User: What is the target, and what site does the binder cover?

Expert: The target is bacterial protoporphyrinogen IX dehydrogenase [quinone], an enzyme of heme biosynthesis. The site combines a largely hydrophobic helix with nearby loops and several basic side chains. Every structure and binding outcome here comes from computation, not from experiment.

User: The binder is a 67-residue minibinder.

Target sequence: MSKTLIIYSTVDGQTKAICQTMADELSQAGEIVSMVSLAEVETDTLPTFDKILVGASIRYGKHRPELYRFVNNHHALLNAKKNAFFTVNVVARKPEKNTPETNPYMQKFLQLSLWQPQLQGVFAGKIAYPNYGLFDRSMIRLIMWITKGPTDTSGTYEFTDWQRVKTFAAEFAEL

Starting binder: SFDDLSDEEKMKVYKAIAKIAGAILAYMLKHSSDGSVEIFFELFDEYDRDKGVGYDFSEHDRLLEER

Structure prediction before any mutation:
Amino acid sequence: MSKTLIIYSTVDGQTKAICQTMADELSQAGEIVSMVSLAEVETDTLPTFDKILVGASIRYGKHRPELYRFVNNHHALLNAKKNAFFTVNVVARKPEKNTPETNPYMQKFLQLSLWQPQLQGVFAGKIAYPNYGLFDRSMIRLIMWITKGPTDTSGTYEFTDWQRVKTFAAEFAEL
Amino acid sequence: SFDDLSDEEKMKVYKAIAKIAGAILAYMLKHSSDGSVEIFFELFDEYDRDKGVGYDFSEHDRLLEER
């Protein structure tokens, strides 16, 4: 029975929701799962876990500096554990950009991180047009049209492929 | 038509669109909430990468630090 820590770095809650789905899958597989935000992780407890999974969304085109500090300060411990990393970004809605080898934000993470995750995932988030003011909604619609994405602003677009999320969790369970 | 343009002429169009998107982003960084600005920023960054414009985000990075 594996003791697993899931650490999430999120802005809009979608990364946490993805982590929760993975936690549910791992628990059903018999793992003891703890979930914590990056801001709240107790680094002294990291050695007590058998597996560590880190999920992060980008913010303003980058993963947060706190993520890099964490993974670079603890890279030896992370490398010694069964480990995985996934990133969440809207670019990943496109099939040609939704793998570790094709996603620019995963590639940038791998360049900057001393931690080289055993298992790597790339997932898309969501866009909730009704949550934005009229000007912002219109500007997002315009740039989305230019990038050949959905423009009906009456809806929320769930780009997350939940089956791929569950498959990734199953792969992580097998480590 | 656009399809008849050379690669060089197409790049001029892409750069003009990027200037407009950059102005919109600067406005949103001053006036809009984080949620919508982050989505716009991410999509504009994608456009810049896809078209190879090489857009200079220095002003936007400064505005972001001031938020």

What does S32H do in the first trial?

Expert: The binder's Ser32, in a loop, hydrogen-bonds to target Asp136. The replacement is predicted to destabilize the complex. Histidine keeps that bond and adds contact with target Phe135, but binder Glu46 loses its salt bridge to target Lys97. The larger ring may shift how the binder sits. The parent sequence, meaning the best design so far, changes only when a trial ranks better.

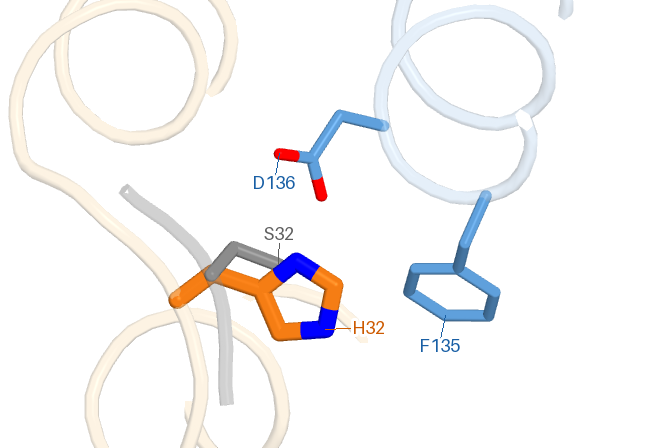
S32H beside target Phe135 and Asp136, with the old side chain gray, the new one orange and target residues blue. In every panel, a dashed line is a polar contact in that particular model; a bond that most other predictions lack is treated as absent in the text.

User: What about E38D?

Expert: Glu38, in binder helix 2, lies against target Arg59 and Tyr60 and forms a salt bridge with the arginine. Predicted affinity is higher with aspartate. It touches both residues and trades the salt bridge for a hydrogen bond to the Tyr60 backbone, so the shorter chain probably places its carboxylate better against this loop. E38D enters the parent sequence.

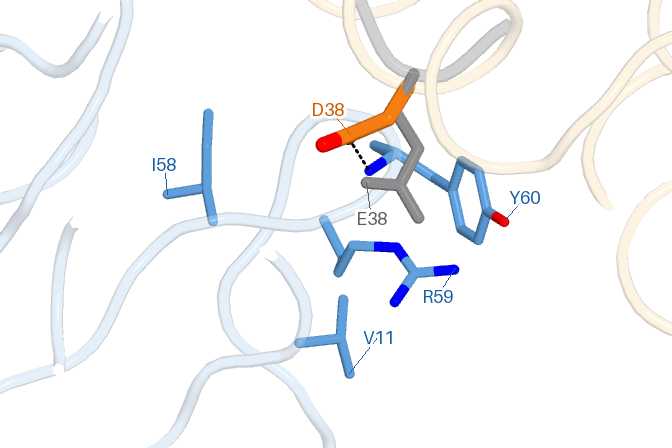
E38D beside target Ile58, Arg59 and Tyr60.

User: How does D34P+D38S fare?

Expert: Binder Asp34, early in helix 2, pairs with target Arg59 and hydrogen-bonds to target Tyr60, whose backbone Asp38 engages. The variant ranks about the same. Proline only grazes those residues, while serine hydrogen-bonds to the backbones of target Ile58 and Tyr60. A short polar group may be enough at 38, even without charge.

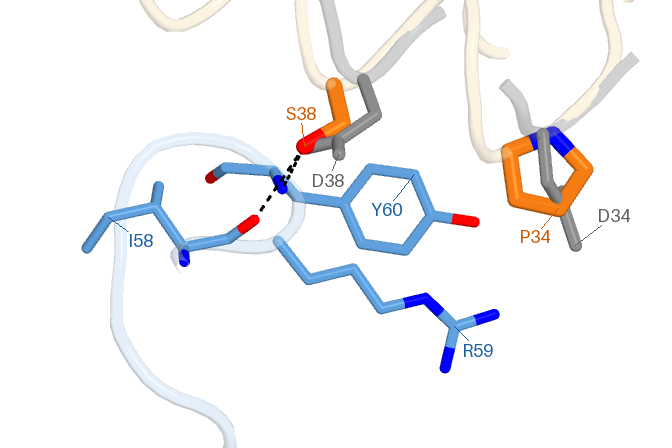
D34P+D38S near target Ile58, Arg59 and Tyr60.

User: And F40H+E46K?

Expert: In helix 2, Phe40 rests on target Met139, Ile140 and Ile143. Binder Glu46 touches target Val91 and Thr147 and forms salt bridges with Arg93 and Lys94. The predicted loss is large. The binder cannot be placed reliably, so its new contacts are unknown. A polar ring on a hydrophobic patch or a positive charge among basic residues could each be responsible.

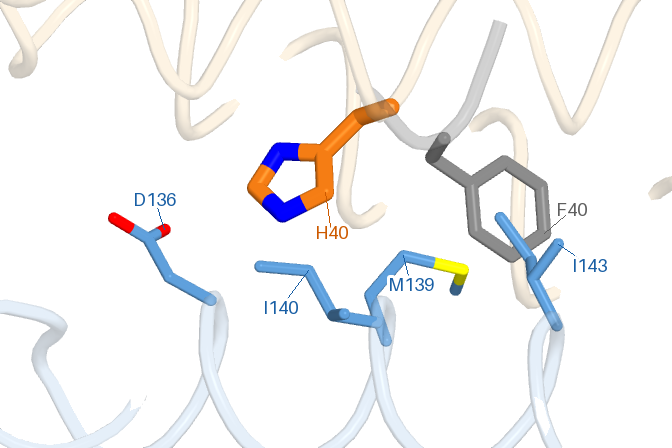
F40H with target Asp136, Met139, Ile140 and Ile143.

User: What happens with L64K+R67L?

Expert: Leu64, in binder helix 3, leans on target Tyr60, which the binder's terminal Arg67 just brushes. This pair ranks worse. Lys64 still touches Tyr60 and hydrogen-bonds to its backbone, but sits near target Lys62, while Leu67 makes no lasting contact. Repulsion between the lysines is a plausible cause, though neither replacement is tested alone.

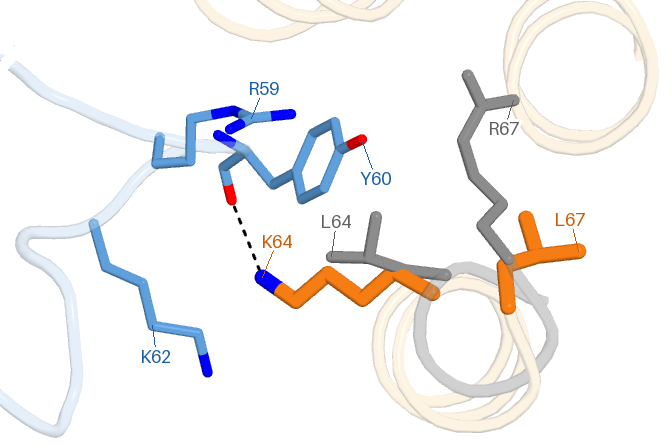
L64K+R67L near target Arg59, Tyr60 and Lys62.

User: What does D34P do by itself?

Expert: It removes the aspartate that bonds with target Arg59 and Tyr60. Predicted affinity is essentially unchanged. Proline hardly reaches either residue, so those bonds appear dispensable, and a helix's first turn often accepts proline. This also suggests that D38S is roughly neutral in the earlier pair.

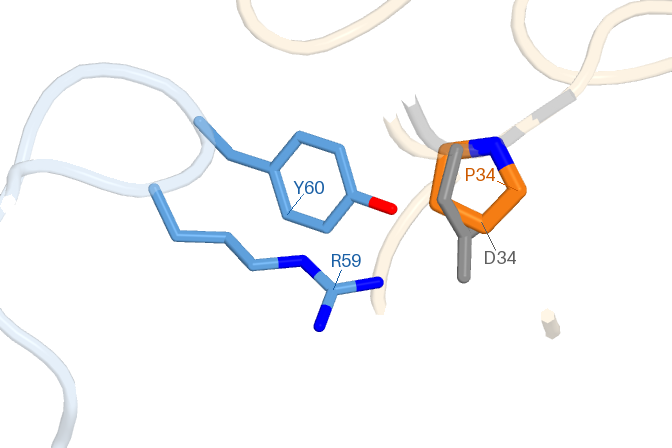
D34P beside target Arg59 and Tyr60.

User: How about S36L+L43M?

Expert: Both lie in helix 2, where Ser36 hydrogen-bonds to target Asp136 and Leu43 nestles against target Ile143 and Met144. The result is a predicted loss. Leu36 touches target Tyr132 and Asp136 without the hydrogen bond, while Met43 keeps its neighbors and reaches target Arg93. Covering Asp136 with a nonpolar group may be costly, but the more flexible methionine could also contribute.

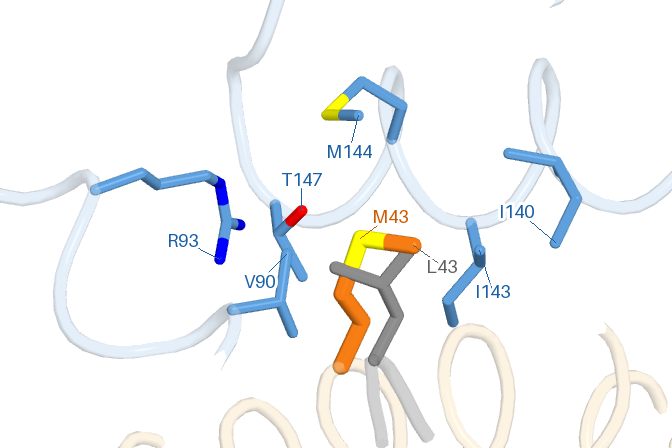
L43M among target Arg93, Ile143 and Met144.

User: What comes of S32Y+D38Q?

Expert: Binder Ser32 hydrogen-bonds to target Asp136, and binder Asp38 to the backbone of target Tyr60. Predicted affinity is much lower. Tyr32 lies against target Phe135 and Asp136, and Gln38 against target Arg59 and Tyr60, but neither keeps the hydrogen bond. That fits a preference for short polar side chains at both positions, without showing which matters more.

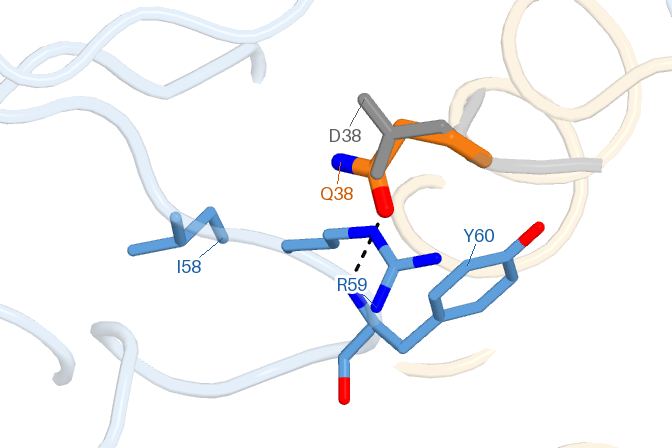
D38Q beside target Ile58, Arg59 and Tyr60.

User: And E42A?

Expert: Glu42, midway along helix 2, contacts target Ile58, Asn89 and Val90, with a hydrogen bond to the Val90 backbone. The ranking hardly moves. Alanine only skims target Ile58, Val90 and Tyr105. The contacts do not explain why losing so much costs so little.

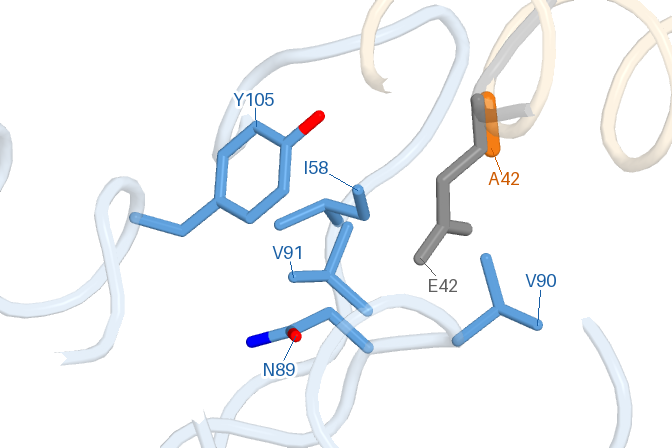
E42A among target Ile58, Asn89, Val90 and Tyr105.

User: What does F44Y do?

Expert: Phe44, in helix 2, makes only glancing contact with target Ile143. There is no clear predicted gain or loss. Tyrosine is just as peripheral, so its hydroxyl probably has little to engage.

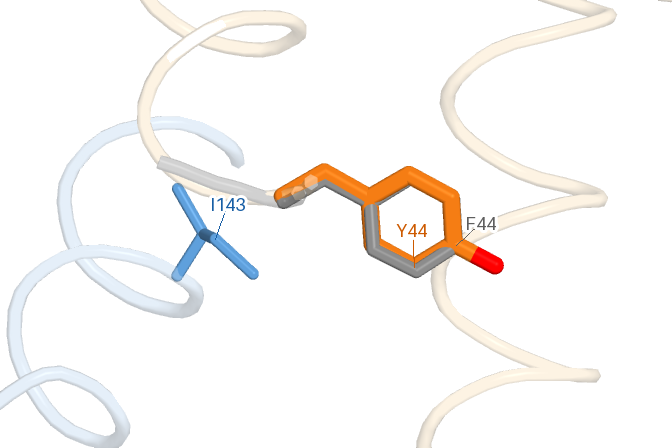
F44Y near target Ile143.

User: How does G35E+F41W fare?

Expert: In helix 2, Gly35 scarcely reaches target Tyr132, while Phe41 rests on target Tyr60. The pair is predicted to stabilize the complex. Glu35 now lies against Tyr132, and Trp41 spans target Tyr60 and Gly61. Binder Asp38 also gains a salt bridge to target Arg59. Either larger side chain could help by covering more surface. Both replacements join E38D in the parent sequence.

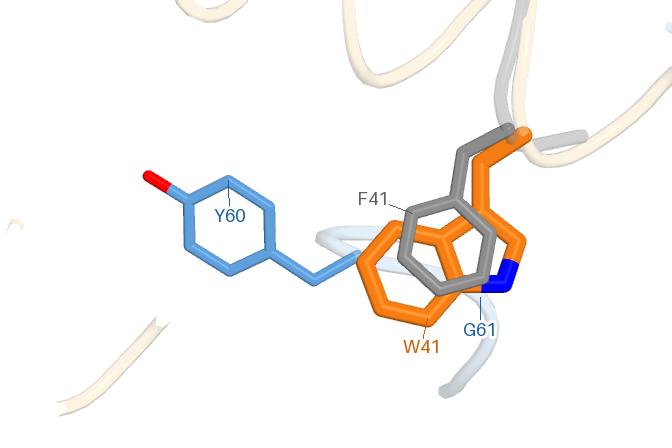
F41W beside target Tyr60 and Gly61.

User: What about A21L+W41F?

Expert: Ala21, in binder helix 1, has no consistent target contact, and Trp41 covers target Tyr60 and Gly61. This ranks about level with the parent sequence. Leu21 reaches target Ile143, while Phe41 retains only Tyr60. Either the larger ring matters little, or the leucine makes up for its removal.

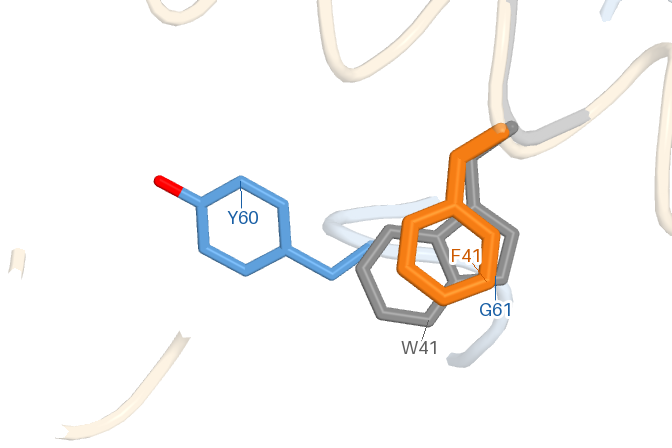
W41F beside target Tyr60 and Gly61.

User: And Y27P+E35F?

Expert: Tyr27, in helix 1, sits against target Phe135, and binder Glu35 against target Tyr132. The variant ranks far worse. Pro27 loses touch with the target, whereas Phe35 still meets Tyr132. Proline removes an aromatic contact and tends to disrupt a helix, making it the likelier cause, although the trial does not separate the two.

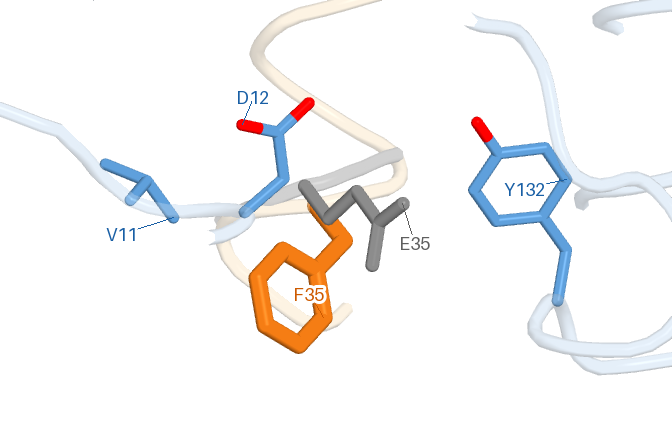
E35F near target Val11, Asp12 and Tyr132.

User: What happens with M28Y+F40I?

Expert: Met28, in helix 1, touches target Asp136, and binder Phe40 covers target Met139 and Ile143. The pair is predicted to destabilize the complex strongly. Tyr28 contacts target Phe135 and Met139 and hydrogen-bonds to Asp136, while binder Ser32 loses its own bond there. Ile40 meets target Ile140 and Ile143 but leaves Met139. Tyrosine may crowd the site, or isoleucine may fill it less well than a flat ring.

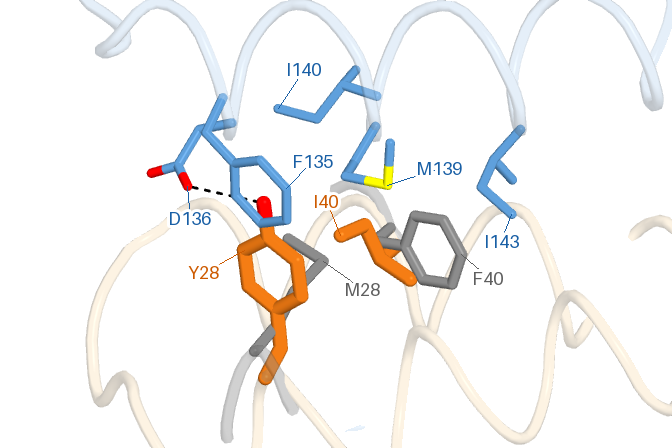
M28Y+F40I against target Phe135, Asp136, Met139, Ile140 and Ile143.

User: What does F40K do?

Expert: It replaces only the ring that rests on target Met139 and Ile143. Predicted affinity is far lower. Lysine touches target Ile140 and Ile143 but misses Met139, and binder Glu35 loses contact with target Tyr132. Putting a flexible, charged chain on this hydrophobic surface is the likely problem.

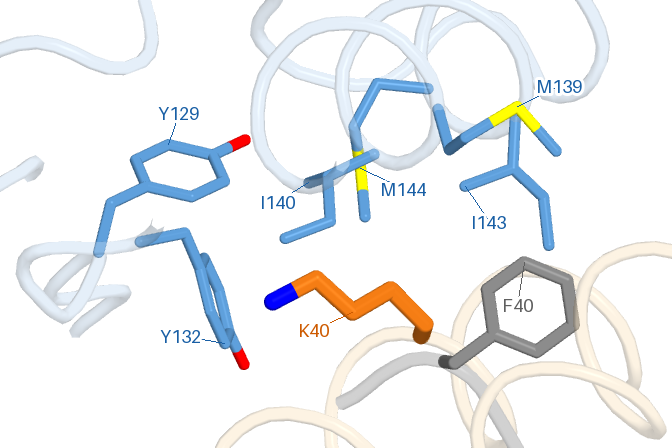
F40K among target Tyr132, Met139, Ile140 and Ile143.

User: And W41K?

Expert: Binder Trp41 lies over target Tyr60 and Gly61. Predicted affinity stays about the same. Lysine keeps the Tyr60 contact, perhaps through its hydrocarbon stem, so a ring seems unnecessary here. That points toward G35E as the source of the earlier predicted gain, though it is never tested alone.

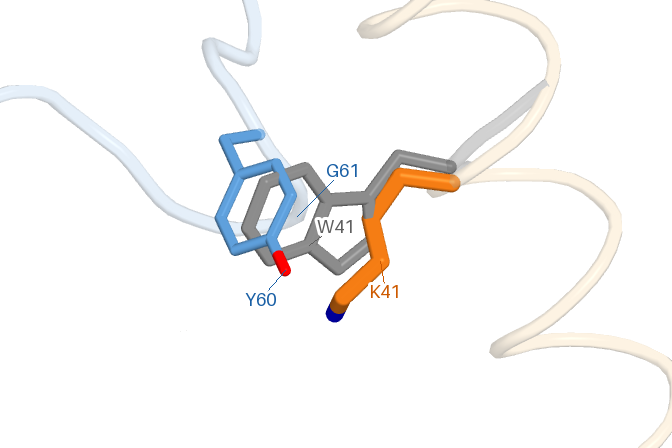
W41K beside target Tyr60 and Gly61.

User: Which design ranks best overall?

Expert: The one carrying G35E+E38D+F41W. It ranks far better than the start, and its interface is predicted with confidence.

Final binder: SFDDLSDEEKMKVYKAIAKIAGAILAYMLKHSSDESVDIFWELFDEYDRDKGVGYDFSEHDRLLEER

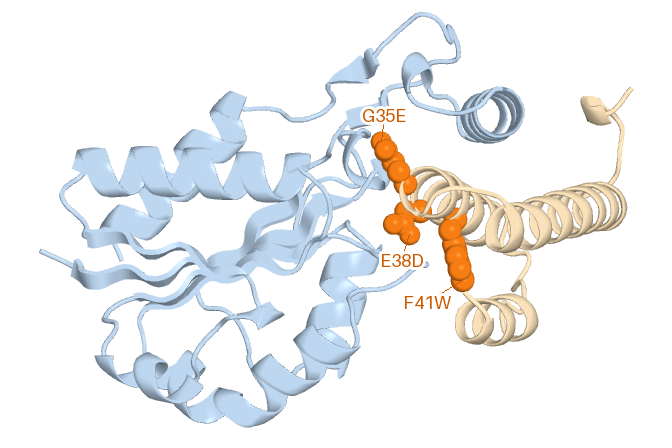
The whole final complex, with the target pale blue, the binder pale orange and the side chains from G35E+E38D+F41W as orange spheres.

User: What does this target want from a binder?

Expert: The predictions favor hydrophobic cover for target Met139, Ile143 and Met144, with phenylalanine at binder position 40 and probably leucine at 43. At binder position 38, they favor a short polar side chain, aspartate or apparently serine, that hydrogen-bonds to the backbone of target Tyr60. Small hydrogen-bonding residues suit target Asp136, with firmer evidence for binder Ser32 than for Ser36.

Paired replacements give more tentative support to binder Glu35 against target Tyr132, binder Tyr27 against target Phe135, and an acidic residue at 46 facing target Arg93, Lys94 and Lys97. Binder positions 34, 41, 42 and 44 tolerate the replacements tried, so a modelled contact is not always a needed one.

The predictions most clearly disfavor lysine at 40 and added bulk at 32. Longer side chains at 38 also rank worse, and proline within helix 1 or a positive charge at 46 or 64 looks risky.